The target is a lipoprotein from Sporosarcina. The site in question is a face of β-strands with adjoining loops, where acidic and basic side chains lie among aromatic ones.

Target sequence: MRQLVYMGMCVLLLAACGNREDLNNERTAKQEVMSSQLKTGAFAKEKNPETRQKLVESVLKDTKFGDFVSVEGLDTKEPYSLEIEYKGKENLSEKMTIKSMQLTVRDAVYAIKELGLNIDNISVNVKYPFTDNYGNSFYRYVIKSNYSGSTVERLNADRKKFKEENLPIVADEWWSHPSFE

The starting design is a helical minibinder of 67 residues: LSLDLLDPADLFIIREVRKLTPEAREQWEREVREELARRGVADDDPDGRSQVLWRVYLRIKKRLEAQ

Modelled complex:
Amino acid sequence: MRQLVYMGMCVLLLAACGNREDLNNERTAKQEVMSSQLKTGAFAKEKNPETRQKLVESVLKDTKFGDFVSVEGLDTKEPYSLEIEYKGKENLSEKMTIKSMQLTVRDAVYAIKELGLNIDNISVNVKYPFTDNYGNSFYRYVIKSNYSGSTVERLNADRKKFKEENLPIVADEWWSHPSFE
Amino acid sequence: LSLDLLDPADLFIIREVRKLTPEAREQWEREVREELARRGVADDDPDGRSQVLWRVYLRIKKRLEAQ
């Protein structure tokens, strides 16, 4: 019932075609950086906060399902309490949009897990564009989630074995907007 | 803090806070006010407000679980 209000936003954003070339190049570069960093364990041992911030940002940007906004919490002593924000991408259907946002959250949690950081907890929050009756677009939070360090340790190391639809079950805190229940 | 500003994410956080003891809810309210001031979150910044409500809730909940 609520789905029809949001479908108009997908058409508007699909007209912004330039992102496809940028996404393709960005994916390739991120895959190379992530593979090299994981092999050396460089993320786990980096002591320079500015370099650590940039390295973590580079792996969190490596997703095809959502647009990275920010990560906070790397400028403190371990264990880190991270707050990660994404913008969800519009899709042609609500089902595809929900799945895409859950994949975004999965990829963020697994990116942090694979870096080997000493984690107290991770919050992953997603904003999504809504359109009012006058055609104005604005972002609102549609996912608030939190994963403890122990939850992150319990996840299967192979992200392909973890179904993103199980995020609400395993998360220490989970909320989604009523439009995506 | 105005409860009449009804973003669904903020309503969720407020409902979770209401499940806490009255003492913990009072602590959450004080710490939210302090955090908003410390970060300089403007009255017309709903994203900044939502982040603070969420961070303080998680902090309070973790503190209670450690007891």

None of these binders has been made or assayed, so every structure and binding effect is a computed prediction.

Binder helix 3 lies across the strands, while helix 1 sits by the target's Trp175. Residues numbered up to 67 are the binder's unless stated otherwise, and higher numbers are the target's. Each mutant is built from and compared with the incumbent, the best design so far.

## Positions 1 and 54

Problem: Leu1, in a loop, has no lasting target contact. Trp54, in helix 3, hydrogen-bonds to Ser123 and rests against Lys144, Ser145 and Glu173. What do Leu1→Met and Trp54→Phe do?

Solution: The pair is predicted to be beneficial, and both swaps are kept. Met1 stays off the interface. Phe54 retains Lys144 and Ser145 but gives up Ser123 and Glu173, while Arg39 in helix 2 gains a salt bridge to Glu83. The smaller ring may seat more easily, though its effect is not isolated.

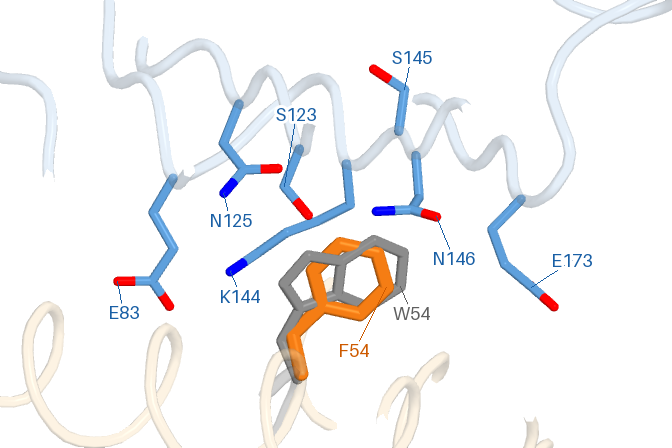
Trp54→Phe near Ser123, Lys144, Ser145 and Glu173, with the old side chain gray, the new one orange and target residues blue. Here and below, any dashes link polar atoms that lie close in one sampled model; the text counts only contacts that most of the models share.

## Positions 9 and 51

Problem: Ala9, in helix 1, touches Lys144 and Trp175. Gln51, in helix 3, meets Glu85 and hydrogen-bonds to Tyr141. How do Ala9→Asp and Gln51→Arg fare?

Solution: Together they are predicted to be deleterious. Asp9 forms a salt bridge with Lys144, and Arg51 pairs with Glu72, Glu83 and Glu85. These gains may not repay the cost of stripping water from charged groups, especially beside Trp175.

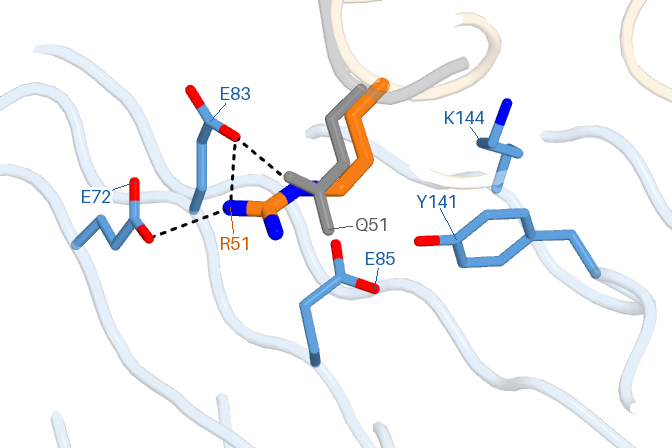
Gln51→Arg near Glu72, Glu83, Glu85 and Tyr141.

## Positions 47 and 61

Problem: In helix 3, Asp47 touches Tyr141 and forms a salt bridge with Lys127, while Lys61 pairs with Glu173. What follows from Asp47→Tyr and Lys61→Thr?

Solution: This mutant is predicted to be strongly deleterious, with no reliable binding arrangement. Removing charge pairs at both ends of the helix is a plausible cause.

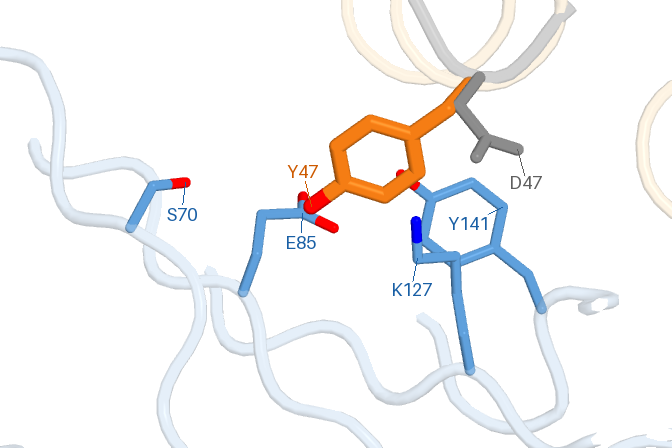
Asp47→Tyr overlaid on the earlier design's pose, near Lys127 and Tyr141.

## Positions 51 and 54

Problem: Gln51 contacts Glu85 and Tyr141, and Phe54 lies against Lys144 and Ser145. What is the effect of Gln51→Pro with Phe54→Leu?

Solution: The effect is predicted to be severely deleterious, and the binder cannot be placed with confidence. Proline may disrupt helix 3, and leucine lacks the ring's flat packing surface.

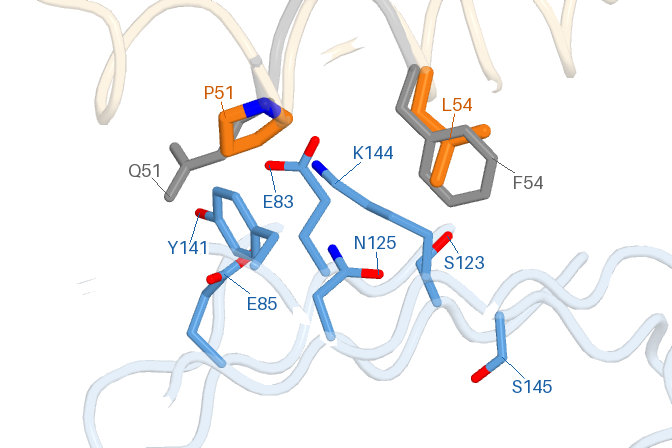
Phe54→Leu and Gln51→Pro overlaid on the earlier design's pose, near Glu85, Tyr141, Lys144 and Ser145.

## Positions 7 and 61

Problem: Asp7, in the loop before helix 1, only grazes Arg140, and Lys61 forms its salt bridge with Glu173. What happens with Asp7→Gln and Lys61→Tyr?

Solution: No dependable pose emerges, and the pair is predicted to be strongly deleterious. Like threonine, tyrosine cannot offset Glu173's charge. Asp7 may also matter, since aspartate often stabilizes the start of a helix.

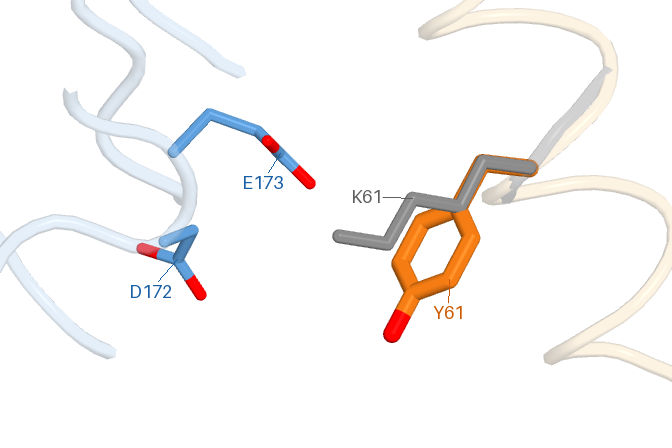
Lys61→Tyr overlaid on the earlier design's pose, near Asp172 and Glu173.

## Positions 8 and 12

Problem: In helix 1, Pro8 touches Trp175 and His177, and Phe12 also leans on Trp175. How does the design respond to Pro8→Ala and Phe12→Ala?

Solution: The change is predicted to be deleterious. Both alanines still reach Trp175, but position 8 loses His177, and Tyr57 in helix 3 lets go of Glu173. Methyl groups probably cover the tryptophan less well than rings do.

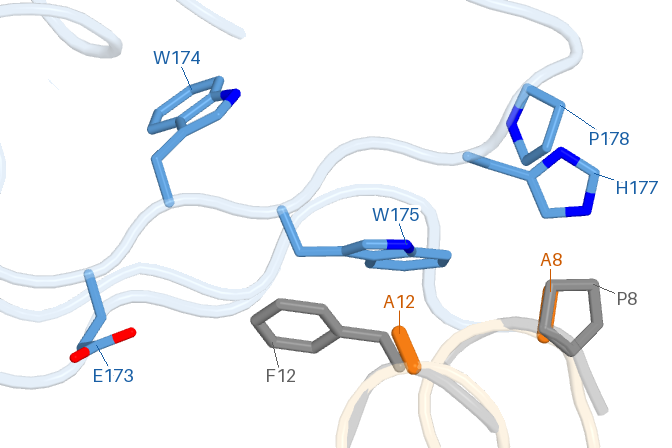
Pro8→Ala and Phe12→Ala near Trp175 and His177.

## Positions 47 and 55

Problem: Asp47 contacts Lys127 and Tyr141. Arg55, in helix 3, pairs with Glu83 and hydrogen-bonds to the Ser81 backbone. What comes of Asp47→Glu and Arg55→Asn?

Solution: The combination is predicted to be strongly deleterious. Glu47 keeps the Lys127 salt bridge but approaches the like-charged Glu85, and Asn55 hydrogen-bonds to Glu83 in place of a charge pair. Losing a positive charge over this acidic patch is a likely cost.

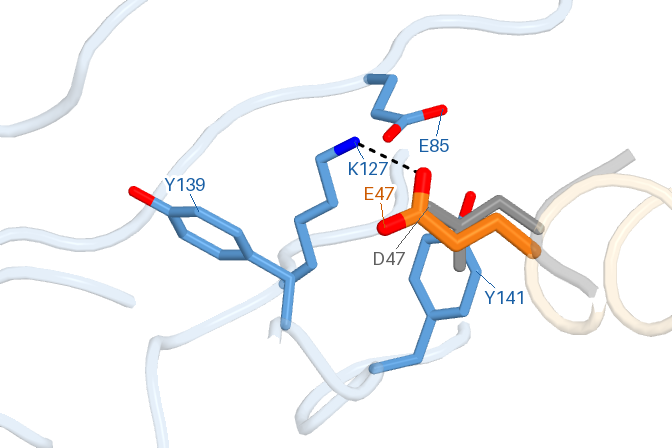
Asp47→Glu near Glu85, Lys127 and Tyr141.

## Positions 50 and 51

Problem: Ser50, in helix 3, touches Tyr141 and hydrogen-bonds to Lys144, while Gln51 contacts Glu85 and Tyr141. Where do Ser50→Lys and Gln51→Asn lead?

Solution: They are predicted to be deleterious. Asn51 hydrogen-bonds to Tyr141 and Lys144, but Lys50 loses the serine's contacts and sits near Arg140. A long positive side chain probably suits this basic spot poorly.

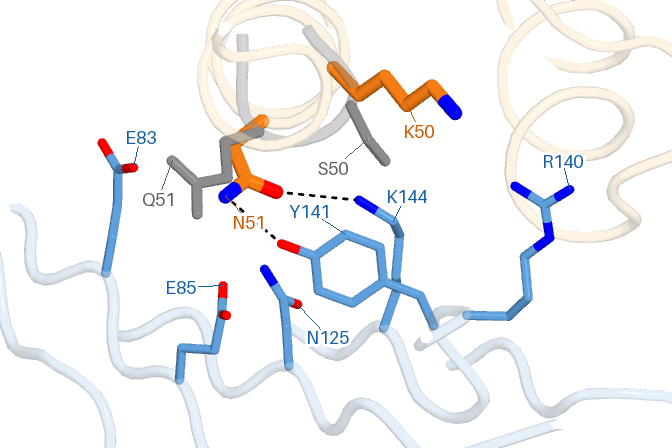
Gln51→Asn and Ser50→Lys near Arg140, Tyr141 and Lys144.

## Positions 16 and 47

Problem: Glu16, in helix 1, lies close to the like-charged Glu173, and Asp47 contacts Lys127 and Tyr141. What do Glu16→Gln and Asp47→Glu bring?

Solution: This mutant is predicted to be beneficial and becomes the incumbent. Gln16 just brushes Glu173, presumably easing repulsion, and Glu47 keeps the Lys127 salt bridge. Arg39 and Arg55 now pair with Glu72, Pro46 meets Arg140, and Gln51 loses its bond to Tyr141. Glu47 also appeared alongside Asn55, so that earlier setback more likely reflects the loss of Arg55.

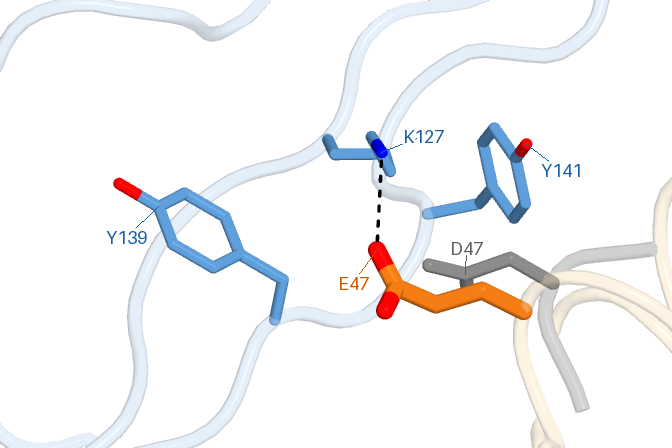
Asp47→Glu near Lys127, Tyr139 and Tyr141.

## Positions 4 and 58

Problem: Asp4, in the opening loop, has no persistent target contact, and Leu58, in helix 3, rests on Asn146. How do Asp4→Arg and Leu58→Phe compare?

Solution: They are predicted to be severely deleterious, leaving the binder's placement uncertain. The ring may crowd Asn146, or the charge reversal may unsettle the binder itself.

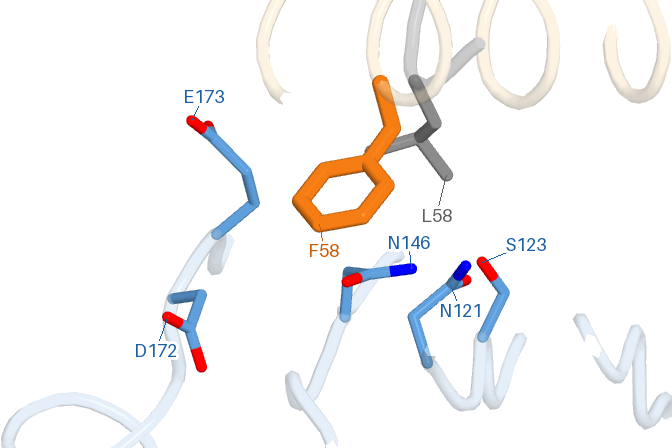
Leu58→Phe near Asn121, Ser123 and Asn146.

## Positions 8 and 9

Problem: Pro8 touches Trp175 and His177, and Ala9 touches Lys144 and Trp175. What results from Pro8→Trp and Ala9→Phe?

Solution: The result is predicted to be strongly deleterious, without a convincing model of the complex. Adjacent large rings probably exceed the room between helix 1 and the target.

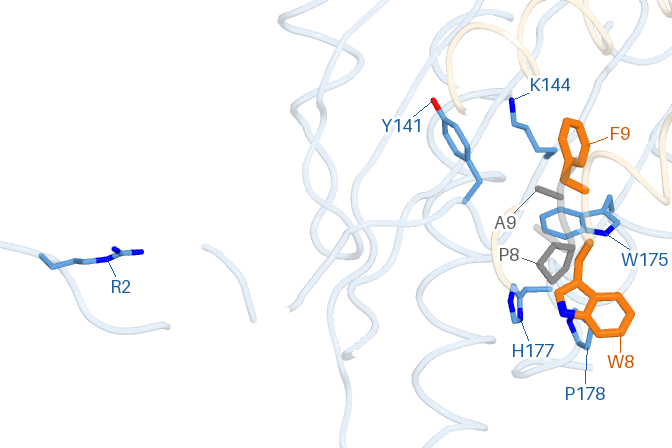
Pro8→Trp and Ala9→Phe near Lys144, Trp175 and His177.

## Positions 46 and 51

Problem: Pro46, at the start of helix 3, touches Arg140, and Gln51 lies against Glu85. What do Pro46→Tyr and Gln51→His do?

Solution: The pair is predicted to be deleterious. Tyr46 still meets Arg140, His51 hydrogen-bonds to Glu83, and Phe54 loses a contact with Asn125. The rings may shift the helix, but the contacts offer no clear explanation.

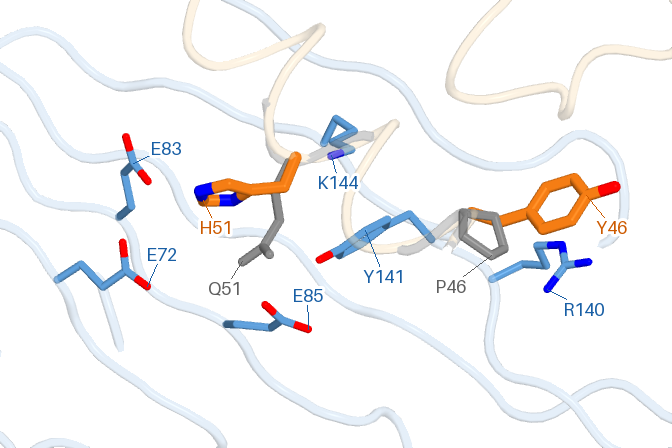
Gln51→His and Pro46→Tyr near Glu83, Glu85 and Arg140.

## Positions 9 and 47

Problem: Ala9 sits against Lys144 and Trp175, and Glu47 pairs with Lys127. How does a mutant with Ala9→Val and Glu47→Asp fare?

Solution: It is predicted to be strongly deleterious. Both new residues add contact with Tyr141, and Asp47 keeps the salt bridge, but Pro8 leaves Trp175, Arg39 leaves Glu72 and Pro46 leaves Arg140. Branched valine may wedge helix 1 away, though the shorter acid could contribute.

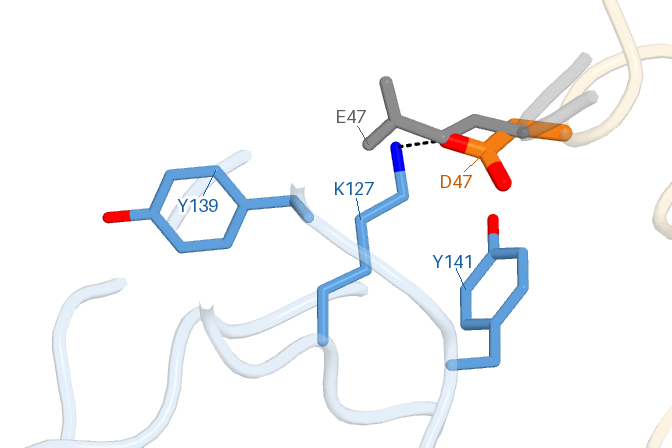
Glu47→Asp near Lys127, Tyr139 and Tyr141.

## Positions 50 and 51 revisited

Problem: Ser50 touches Tyr141 and hydrogen-bonds to Lys144, and Gln51 meets Glu85. What follows from Ser50→Asp and Gln51→Lys?

Solution: The swaps are predicted to be deleterious, although Asp50 pairs with Lys144 and Lys51 with Glu85. Serine's hydrogen bonds go, as do the contacts of Arg39 with Glu72 and Phe54 with Asn125. Close neutral contacts may serve better here than added charges.

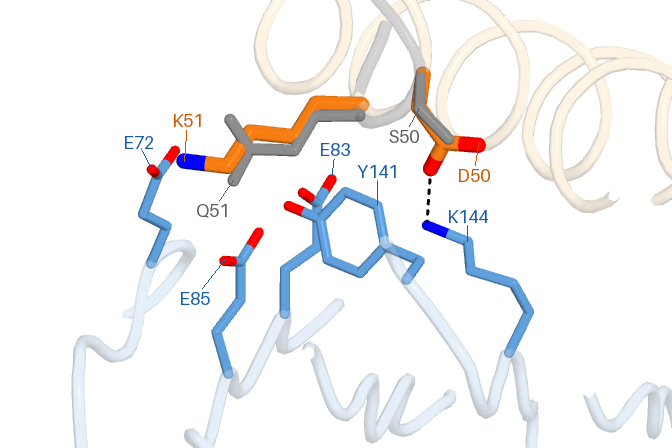
Gln51→Lys and Ser50→Asp near Glu85, Tyr141 and Lys144.

## Positions 47 and 62

Problem: Glu47 forms a salt bridge with Lys127, and Lys62, in helix 3, forms one with Asp120. What is the effect of Glu47→Asn and Lys62→Arg?

Solution: The effect is predicted to be beneficial, and both swaps enter the incumbent. Asn47 gives up the charge pair but touches Lys127 and Tyr141 and hydrogen-bonds to the Tyr139 backbone. Arg62 keeps Asp120 and also reaches Asn121. Either the amide's backbone bond or arginine's broader tip could explain the gain.

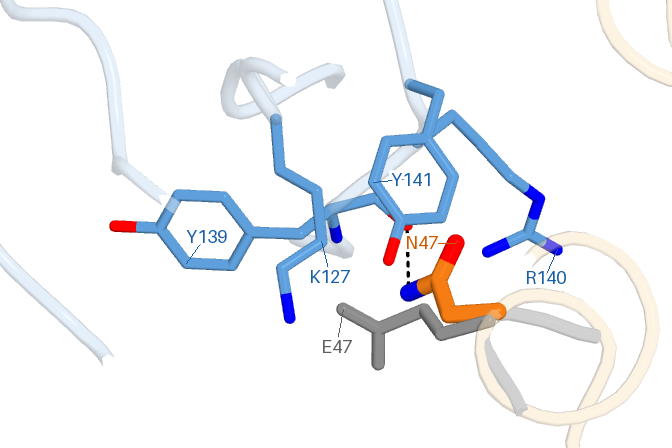
Glu47→Asn near Lys127, Tyr139 and Tyr141.

## Positions 7 and 12

Problem: Asp7 skims Arg140, and Phe12 now lies against both Trp174 and Trp175. What happens with Asp7→Tyr and Phe12→Met?

Solution: This pair is predicted to be severely deleterious. Tyr7 still only grazes Arg140, while Met12 keeps Trp175 but exchanges Trp174 for Lys144. Asn47 loses Lys127, and Ser50 loses a backbone hydrogen bond with Lys144. Flexible methionine may be a poor substitute for a ring against the tryptophans.

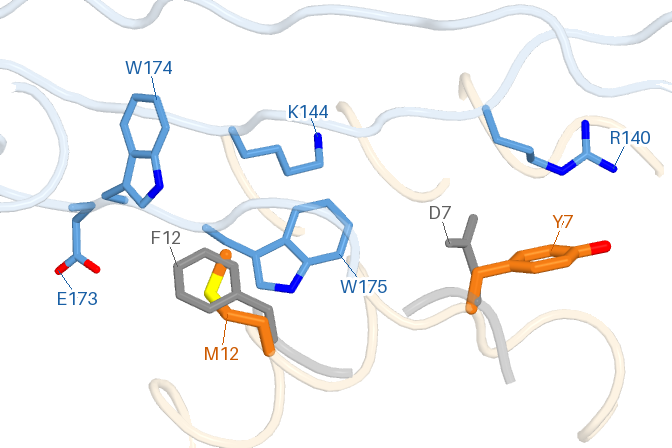
Phe12→Met and Asp7→Tyr near Arg140, Lys144, Trp174 and Trp175.

## Positions 7 and 39

Problem: Asp7 makes only glancing contact with Arg140, and Arg39 pairs with Glu72. Where do Asp7→Trp and Arg39→Asp lead?

Solution: They are predicted to be strongly deleterious. Trp7 touches Phe130, Arg140 and His177 and hydrogen-bonds to the Tyr141 backbone. Asp39, however, loses hold of the target, and Asn47, Ser50 and Gln51 each shed a contact. Reversing the charge facing Glu72 may outweigh the new packing, or the tryptophan may displace helix 3.

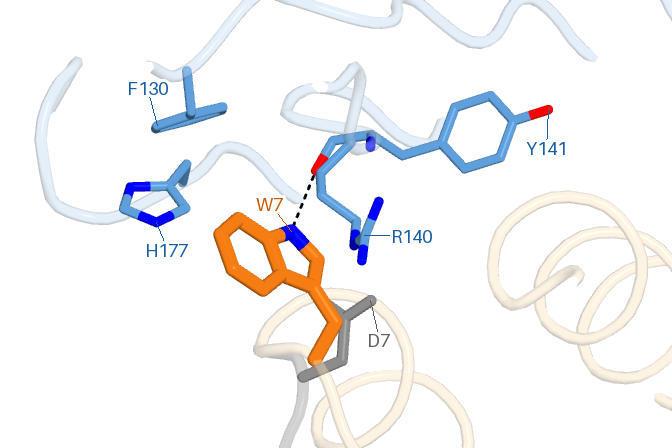
Asp7→Trp near Phe130, Arg140, Tyr141 and His177.

## Positions 7 and 12 revisited

Problem: Asp7 brushes Arg140, and Phe12 covers Trp174 and Trp175. What comes of Asp7→Glu and Phe12→Leu?

Solution: The mutant is predicted to be strongly deleterious, even though Glu7 gains a salt bridge with Arg140. Leu12 reaches only Trp175, and Asn47 loses Lys127. The missing ring is again a likely cost, though Asp7's possible role in starting helix 1 cannot be separated from it.

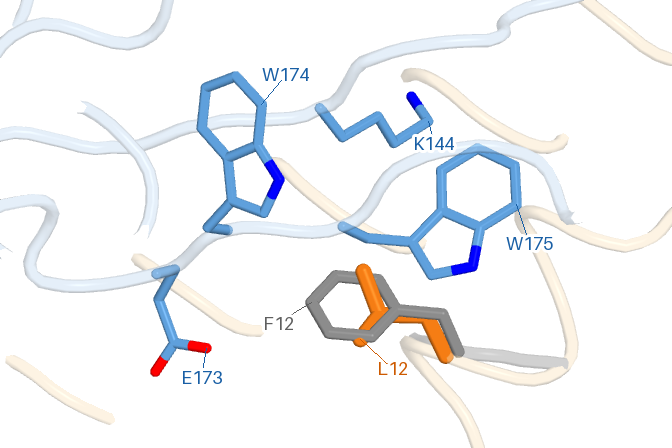
Phe12→Leu near Trp174 and Trp175.

## What the target wants

The best design overall carries Leu1→Met, Glu16→Gln, Asp47→Asn, Trp54→Phe and Lys62→Arg. It is predicted to bind far better than the starting design, with a confidently modelled interface.

Final sequence: MSLDLLDPADLFIIRQVRKLTPEAREQWEREVREELARRGVADDDPNGRSQVLFRVYLRIKRRLEAQ

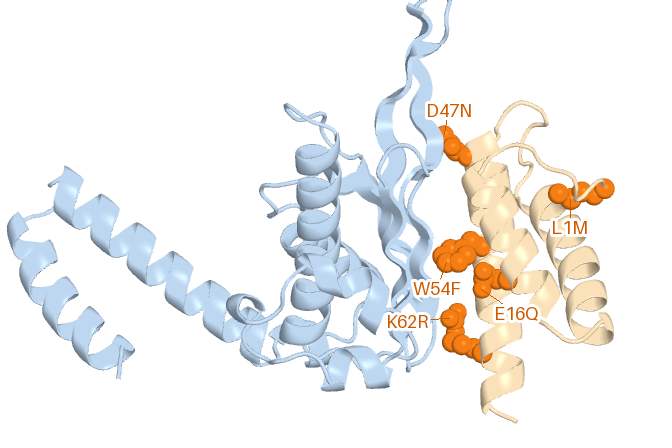
The whole final complex, with the target pale blue, the binder pale orange and side chains that differ from the start as orange spheres.

Because swaps always come in pairs, preferences at single positions are inferences. In helix 1, the predictions favor compact Pro8 and Ala9 against Trp175, aromatic Phe12 against Trp174 and Trp175, and neutral Gln16 near Glu173. Asp7 just before the helix appears best left alone.

Along helix 3, they favor Pro46 by Arg140 and neutral polar residues next: Asn47 for the Tyr139 backbone, Ser50 for Lys144 and Gln51 for Glu83. Phe54 and Leu58 supply packing over Asn125 and Lys144 through Asn146, and Tyr57 hydrogen-bonds to Glu173. Positive side chains meet the surrounding acids, with Arg39 and Arg55 at Glu72 and Glu83, Lys61 at Glu173 and Arg62 at Asp120.

The predictions disfavor removing those positive charges, losing the ring at 12, adding bulk at 8, 9 or 58, putting proline in the middle of helix 3, and introducing charges at 9, 50 or 51, even where they form new salt bridges.